# Reshaping an antibody interface against a CENP-V/GFA domain

The target is a CENP-V/GFA domain-containing protein from the leotiomyceta fungi, possibly just one domain of it.

Target sequence: MTEHGKCHCGQTEWEVKLEDKSHVLCHCNTCKQLGGGTYSLNQIVPKDNLKITKGKPNIYTYYGDSGKAVRCYFCPNCTSHVYHHQEIMGDKIVVRTVLLDSGKNFKPSAEIFGKDRFGWEKEVATTFDVMPPSPNDKSRL

The site spans strands, loops and helical residues, mixing acidic and basic patches with a proline-rich stretch near the C-terminus. The binder is an antibody Fv, numbered sequentially along each chain.

Starting Fv: VH: QVQLVQSGAEVKKPGASVKVSCKASGYSFTYYSINWVRQAPGQGLEWMGEINLYVDKAYYDEKFQGRVTMTRDTSISTAYMELSRLRSDDTAVYYCARGSVLTFSGFSYWGQGTTVTVSS VL: DIQMTQSPSFLSASVGDRVTITCRASQSIFYNLAWYQQKPEKAPKRLIYKADDLESGVPSRFSGSGSGTEFTLTISSLQPEDFATYYCQQSNKKPVTFGQGTKLEIK

Predicted starting complex, target first:
């Protein structure tokens, strides 16, 4: 299914093809630092599933524990985070699902980096300390 | 246009092995898992295991541990399931099905099924 | 392992009837429940995922509900093509498990 997203200010718009209507919650410390919240809401998709349809995102680059680059794509005006690409993930990207038109109606599917969940937060899906055994065992959200 | 196409029907004797193939098209093969599910005549669906196609790692239901091997060949986008030491109660239709990454939503795409008949 | 129990195992109904099938999990699976339709000699077809999300191309007379351990599939107005066997499935925890099935017969 194809979902439409837009940033807070409306200058950046995108479309993404998703397999289903869900969020993966990532509690890692980097997600907290980048977003200022207690977790991020994500799906992992092939990079060709996402198209920027309006505007041009800026890129923030940092290097993970592997030494490989992580590139975060965000609106240059309002800082809304669209997706990120980790080099270790090859042709996959991590899309922020909260900004999609139907994102408020998506259900949580899993929680990753549960070891970093704040103690006052309630589990809302199956929780993994770091990552489950999956196609992404070598990567972080 | 996602498709999973399986190899043809097999007739085997007890004690033999069978290897079923599942060729994928219309998507990025290694981004998903392939699950194997069988159905004996008149019976329900039974999950046998899955293979993570990116890291080439398989997880088997305890019931089949030691008899089943799941592999893949990424150059031809094909997954395989091999079941050894066949018994008459292994007679079933065997399906491959695509699993989603971290969404836990079940299987949206299935192969057409491969009938394996084990008879003496 | 998570056991999935469907009720009823057999259901006979007329065209136009409202049909309800239930599925119970032995422990919480949150929303990680799918419903499948299977016709004779065909692969299963996913109808519903995440307990209540309708698969693309599935008629709106099909709906799902529930979370945790109790789930329901409803067909609001039964059609002749709905004659099939229905399965629930959890994928929350390995091994993946299915309900035993509900065979729906048209009177």
């Amino acid at each position: 299914m194809t979902e439409h997203g837009k940033c807070h200010c409306g200058q950046t718009e995108w479309e993404v093809k998703l397999e289903d209507k869900s969020h993966v919650l990532c509690h890692c410390n980097t997600c907290k630092q980048l977003g200022g919240g207690t977790y991020s809401l994500n799906q992992i998709v092939p990079k060709d599933n996402l198209k920027i349809t309006k505007g041009k995102p800026n890129i923030y680059t940092y290097y993970g524990d592997s030494g490989k680059a992580v590139r975060c794509y965000f609106c240059p005006n309002c800082t809304s985070h669209v997706y990120h690409h980790q080099e270790i993930m090859g042709d996959k990207i991590v899309v922020r699902t909260v900004l999609l038109d139907s994102g408020k109606n998506f259900k949580p599917s899993a929680e990753i980096f549960g070891k970093d969940r704040f103690g006052w937060e309630k589990e809302v899906a199956t929780t993994f300390d770091v990552m489950p055994p999956s196609p992404n065992d070598k990567s972080r959200l | 246009q996602v498709q999973l196409v399986q190899s043809g029907a097999e007739v085997k004797k007890p004690g033999a092995s069978v290897k079923v193939s599942c060729k994928a098209s219309g998507y990025s093969f290694t981004y998903y898992s392939i699950n194997w599910v069988r159905q004996a005549p008149g019976q329900g669906l039974e999950w046998m295991g899955e293979i993570n196609l990116y890291v080439d790692k398989a997880y088997y239901d305890e019931k089949f541990q030691g008899r089943v091997t799941m592999t893949r060949d990424t150059s031809i986008s094909t997954a395989y399931m091999e079941l050894s030491r066949l018994r008459s109660d292994d007679t079933a239709v065997y399906y491959c099905a695509r699993g989603s990454v971290l969404t836990f939503s079940g299987f949206s795409y299935w192969g057409q099924g491969t009938t394996v008949t084990v008879s003496s | 392992d998570i056991q999935m129990t469907q009720s009823p195992s057999f259901l006979s109904a007329s065209v136009g009837d409202r049909v309800t099938i239930t599925c119970r999990a032995s422990q919480s699976i949150f929303y990680n429940l799918a419903w499948y339709q299977q016709k004779p000699e065909k692969a299963p077809k996913r109808l519903i995922y995440k307990a209540d999300d309708l698969e693309s191309g599935v008629p709106s007379r099909f709906s799902g509900s529930g979370s945790g351990t109790e789930f329901t599939l409803t067909i609001s107005s039964l059609q002749p093509e709905d004659f099939a066997t229905y399965y629930c499935q959890q994928s929350n925890k390995k091994p993946v498990t299915f309900g035993q099935g509900t065979k729906l017969e048209i009177k």

All structures here are modeled, and every statement about binding is a prediction from those models rather than a measurement.

## 1. Heavy-chain K57->Y

Heavy-chain K57, in CDR-H2, has no lasting contact with the target. With tyrosine there, the mutant is predicted to bind better and becomes the current lead. The ring lies against target P135, and heavy-chain S100 and T103 settle against target E19. Aromatic rings pair well with proline, which may explain the gain.

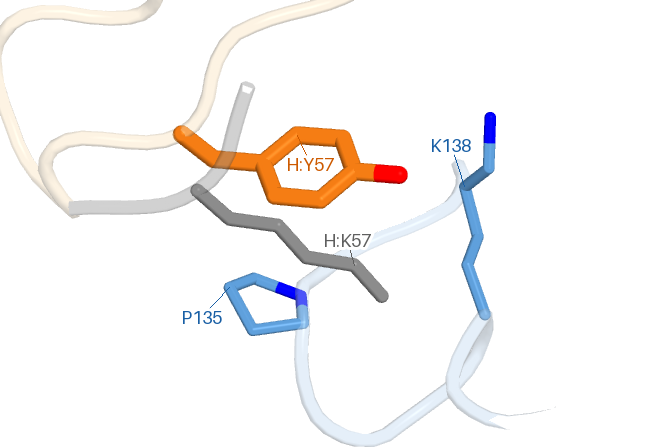
Heavy-chain K57->Y beside target P135 and K138, with the old side chain gray, the new one orange and target residues blue. Each close-up shows one of several predicted models, with close polar atoms joined by dashes; the text counts only contacts that most of the models share.

## 2. Heavy-chain Y32->T, Y54->H, S105->Y; light-chain F30->R

Heavy-chain Y32 and S105 hydrogen-bond to target E19 and D20 respectively, while heavy-chain Y54 grazes target I88, M89 and K92. Light-chain F30 covers target E123 through T126. Predicted binding is far worse, with no reliable placement of the antibody. Lost hydrogen bonds and lost aromatic packing could both contribute.

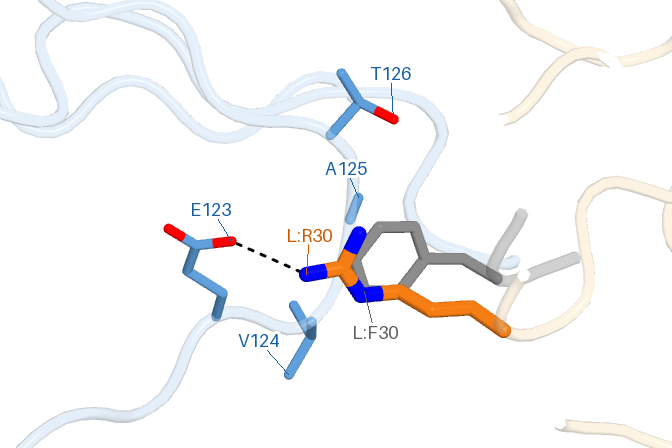
Light-chain F30->R with target E123 through T126.

## 3. Light-chain D52->R

In CDR-L2, light-chain D52 forms a salt bridge with target K107. This lone swap is predicted to bind far worse. No trustworthy complex emerges, but the likely cause is that arginine turns attraction to the lysine into repulsion.

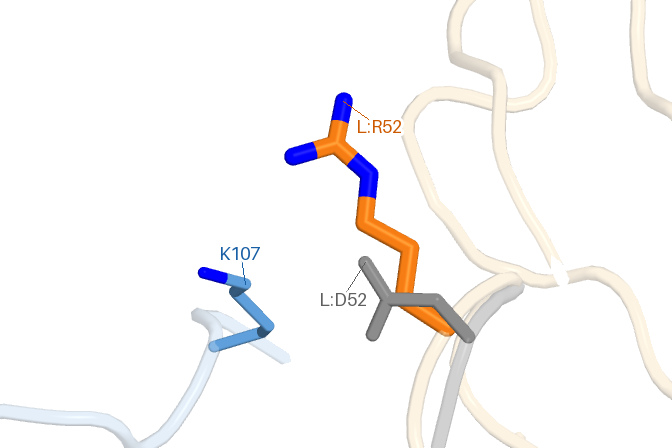
Light-chain D52->R with target K107.

## 4. Heavy-chain V55->Q, Y57->I; light-chain F30->A, Y49->W

Both heavy-chain residues rest on target P135. Light-chain F30 lies along target E123 through T126, and light-chain Y49, in the framework, meets target D20. The mutant is predicted to bind much worse, and its position is uncertain. Alanine cannot cover what phenylalanine did, though any of these swaps could be responsible.

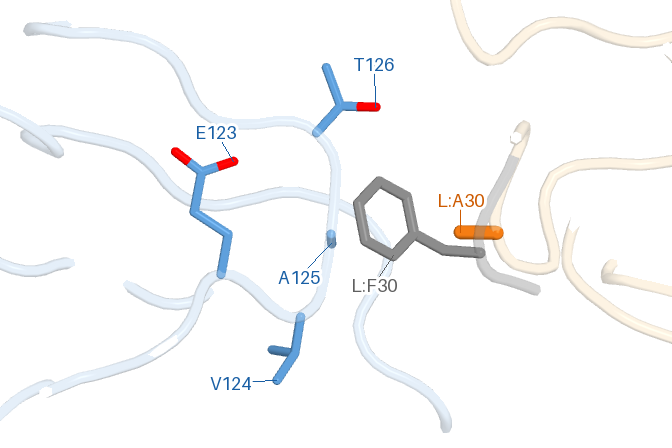
Light-chain F30->A with target E123 through T126.

## 5. Heavy-chain Y31->F, S108->A; light-chain N92->S

Heavy-chain Y31 sits against target P46, D91 and K92, hydrogen-bonding to the aspartate. Heavy-chain S108 skims target E19, and light-chain N92 hydrogen-bonds to target T126. Predicted binding is about the same, so the current lead stays. Phenylalanine gives up target D91 but contacts I44 through P46 and K92, alanine makes no lasting contact, and serine keeps the bond to target T126. The lost hydroxyls seem dispensable.

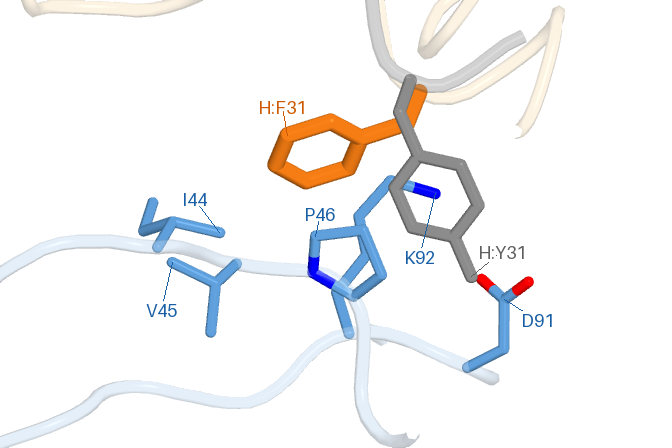
Heavy-chain Y31->F with target I44, V45, P46, D91 and K92.

## 6. Heavy-chain Y31->V, Y32->N; light-chain Y31->D

Heavy-chain Y31 contacts target P46, D91 and K92, heavy-chain Y32 bonds to target E19, and light-chain Y31 leans on target K107. Replacing these tyrosines makes predicted binding far worse and leaves no dependable structure. Removing so much aromatic surface at once may be the trouble.

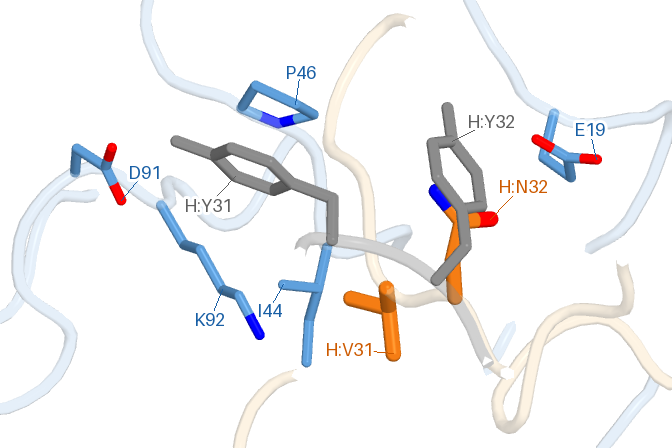
Heavy-chain Y31->V and Y32->N, laid onto the current lead's pose, with target E19, I44, P46, D91 and K92.

## 7. Heavy-chain V55->N; light-chain L33->F, K93->R, K94->H

Heavy-chain V55 touches target P135, while the light-chain residues have no regular partners on the target. This mutant is predicted to bind better and takes over as the current lead. In CDR-L3, light-chain R93 now reaches target R140, and light-chain H94 meets target L141. The other new side chains make no lasting contact, and heavy-chain S100 slips off target E19. Engaging the target's tail plausibly helps, though no swap is tested alone.

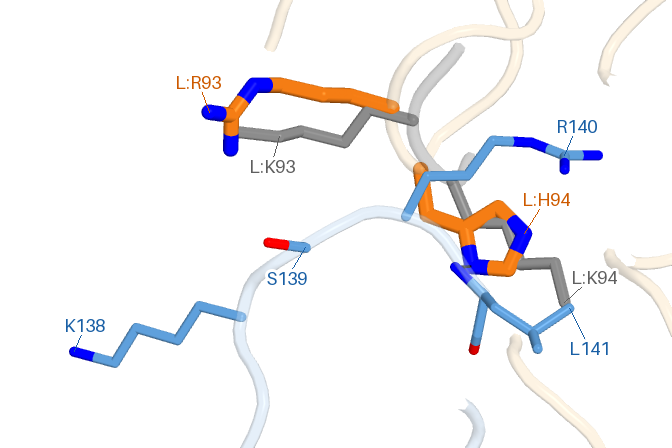
Light-chain K93->R and K94->H with target K138 through L141.

## 8. Heavy-chain Y32->L, N52->L, Y59->W, R98->T

Target E19 takes a hydrogen bond from heavy-chain Y32 and a salt bridge from heavy-chain R98. Heavy-chain Y59 brushes target P133, S134 and L141, while heavy-chain N52 has no stable contact. The prediction is for worse binding. Both bonds to target E19 vanish, and target P133 meets heavy-chain W59 and, faintly, L52. That packing probably cannot repay the lost polar bonds.

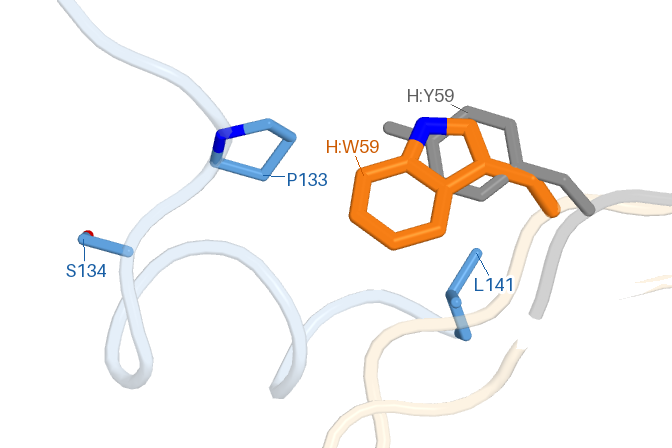
Heavy-chain Y59->W with target P133, S134 and L141.

## 9. Heavy-chain Y31->K, V101->L; light-chain Y49->E, V96->G

Heavy-chain Y31 now rests on target V45, P46 and K92, and heavy-chain V101 just reaches target L141. Light-chain Y49 contacts target D20, while light-chain V96 has no consistent target contact. The mutant is predicted to bind far worse and cannot be placed reliably. Repulsion is plausible, with lysine introduced near target K92 and glutamate near target D20.

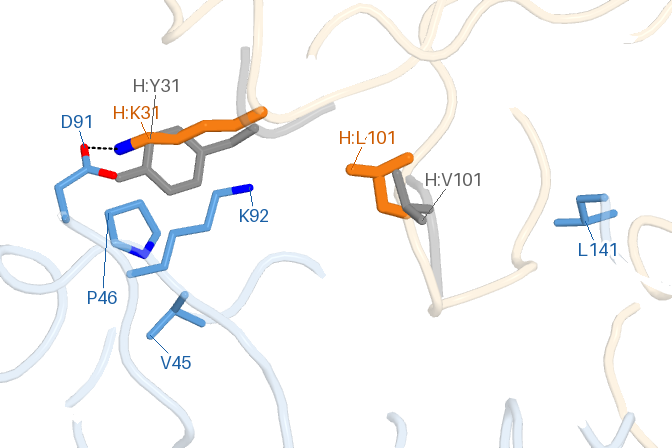
Heavy-chain Y31->K and V101->L with target V45, P46, D91, K92 and L141.

## 10. Light-chain F30->L, S91->D, N92->S

Light-chain F30 spans target E123 through T126, light-chain S91 grazes target R140, and light-chain N92 bonds to target T126. Binding is predicted to be much worse, with the geometry unresolved. Since mutant 5 tolerates N92->S, suspicion falls on the lost ring or the added charge.

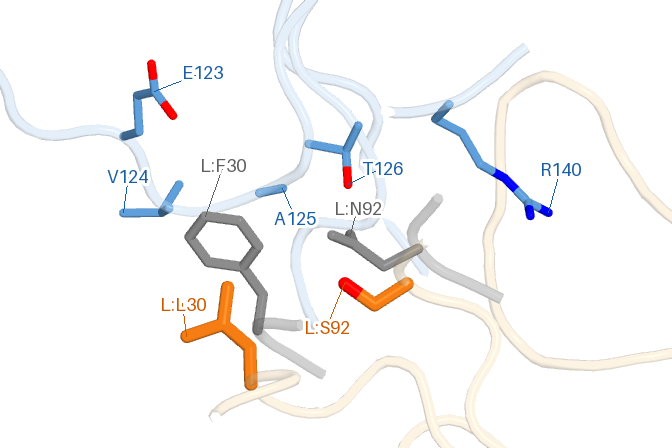
Light-chain F30->L and N92->S with target E123 through T126 and R140.

## 11. Heavy-chain Y31->E

This CDR-H1 tyrosine lies over target V45, P46 and K92. The glutamate mutant is predicted to bind worse. It still touches target P46 and K92, but brings a negative charge close to target D91, the probable cost.

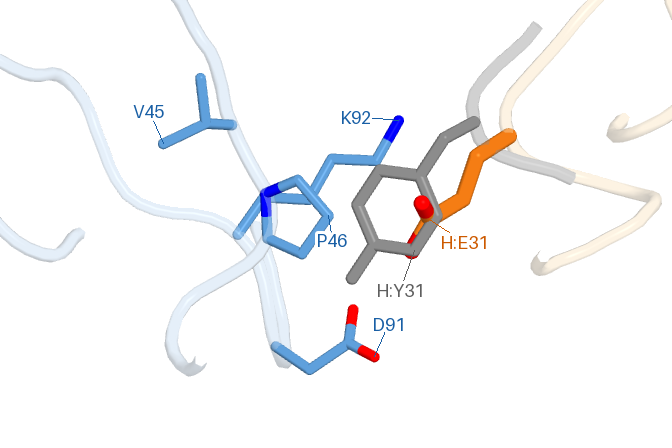
Heavy-chain Y31->E with target V45, P46, D91 and K92.

## 12. Heavy-chain Y31->V

The same tyrosine, over target V45, P46 and K92, becomes valine. Predicted binding is essentially unchanged, and the swap is not kept. Valine retains target P46 and K92, while heavy-chain S100 and L102 pick up target E19 and I112. A small nonpolar group apparently suffices, which points to the other swaps in mutant 6.

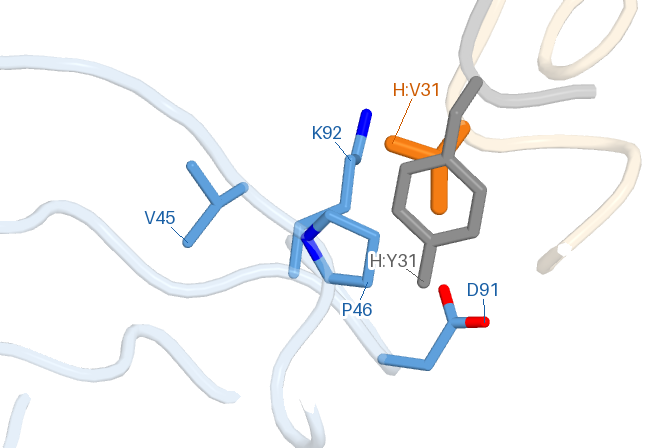
Heavy-chain Y31->V with target V45, P46, D91 and K92.

## 13. Heavy-chain F104->L; light-chain D53->F, N92->S

Heavy-chain F104, in CDR-H3, contacts target S109, A110, F128 and R140. Light-chain D53 forms a salt bridge with target K107, and light-chain N92 bonds to target T126. Better binding is predicted, making this the current lead.

Leucine shifts to target T126, and serine bonds to that threonine through both backbone and side chain. The new phenylalanine lies against target K21 and K107, probably along their aliphatic stems. Light-chain N32 and K50 also gain hydrogen bonds, to target T126 and K107 respectively. The richer network may outweigh the lost salt bridge, but the credit belongs to the combination.

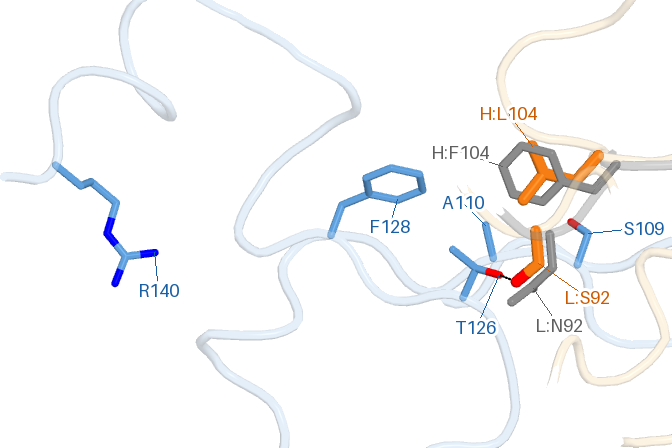
Heavy-chain F104->L and light-chain N92->S with target S109, A110, T126, F128 and R140.

## 14. Heavy-chain Y32->L; light-chain F30->L, D52->Y, F53->W

Heavy-chain Y32 bonds to target E19. On the light chain, F30 covers target E123 through T126, D52 pairs with target K107, and F53 touches target K21 and K107. Predicted binding turns far worse, without a credible bound arrangement. Losing the remaining salt bridge to target K107 may matter, as may the other swaps.

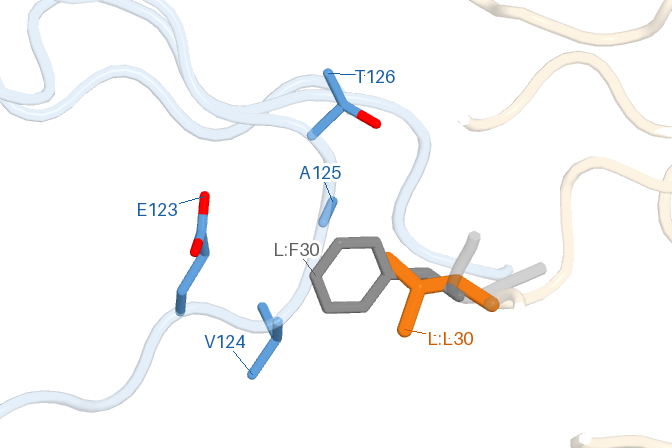
Light-chain F30->L with target E123 through T126.

## 15. Heavy-chain G99->S

Heavy-chain G99, in CDR-H3, makes no persistent contact with the target. Predicted binding holds level, and the current lead stands. Light-chain R93 gains contact with target L141, but the serine finds no partner, which probably explains the indifference.

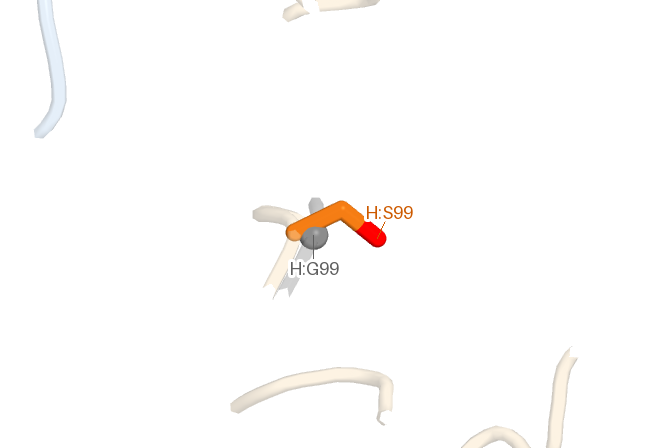
Heavy-chain G99->S, with no target residue near enough to draw.

## 16. Heavy-chain D56->G

Heavy-chain D56, in CDR-H2, has no regular target partner. The mutant is predicted to bind about as well and is not carried forward. Glycine has no partner either, so this position seems to contribute little.

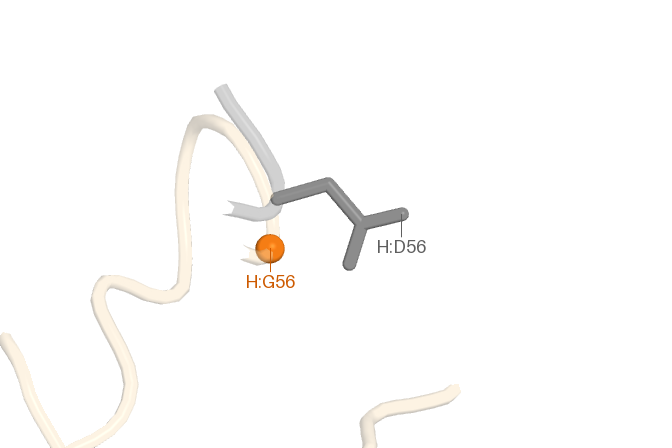
Heavy-chain D56->G, with no target residue within drawing range.

## The resulting design and what the target wants

The best design is mutant 13, predicted to bind far better than the start, with a confidently modeled interface. It carries heavy-chain V55->N, K57->Y and F104->L, plus light-chain L33->F, D53->F, N92->S, K93->R and K94->H. In this model heavy-chain Y57 sits on target P133, and the tail contacts of light-chain R93 and H94 are no longer evident.

Final Fv: VH: QVQLVQSGAEVKKPGASVKVSCKASGYSFTYYSINWVRQAPGQGLEWMGEINLYNDYAYYDEKFQGRVTMTRDTSISTAYMELSRLRSDDTAVYYCARGSVLTLSGFSYWGQGTTVTVSS VL: DIQMTQSPSFLSASVGDRVTITCRASQSIFYNFAWYQQKPEKAPKRLIYKADFLESGVPSRFSGSGSGTEFTLTISSLQPEDFATYYCQQSSRHPVTFGQGTKLEIK

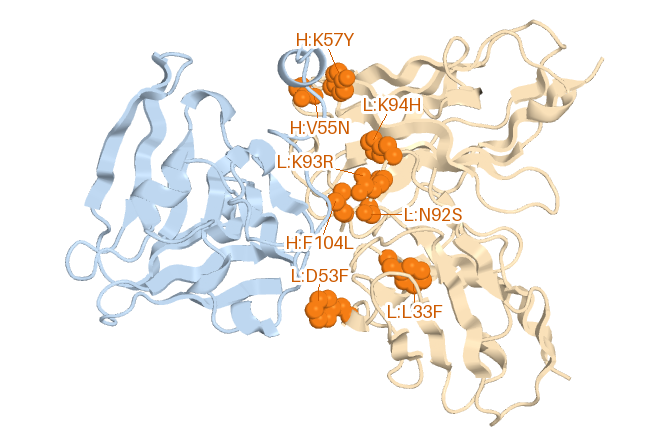
The whole final complex, with the target pale blue, the binder pale orange and side chains that differ from the start as orange spheres.

The predictions favor complementary partners for the target's charges. Heavy-chain Y32 and R98 offer target E19 a hydroxyl and a positive charge, heavy-chain T103 and S105 hydrogen-bond to target D20, and acidic light-chain D52 holds target K107. Small polar residues at light-chain 32 and 92 suit target T126.

Around these bonds, the favored design has aromatic rings at light-chain 30 and 53 and heavy-chain 57, and aliphatic side chains at heavy-chain 101, 102 and 104. Heavy-chain 31 accepts tyrosine, phenylalanine or valine.

The predictions argue against reversing the charge at light-chain 52 or placing an acid beside target D91. Every mutant that replaces light-chain F30 or heavy-chain Y32 is also predicted to bind worse, always alongside other swaps, so keeping both is the cautious choice.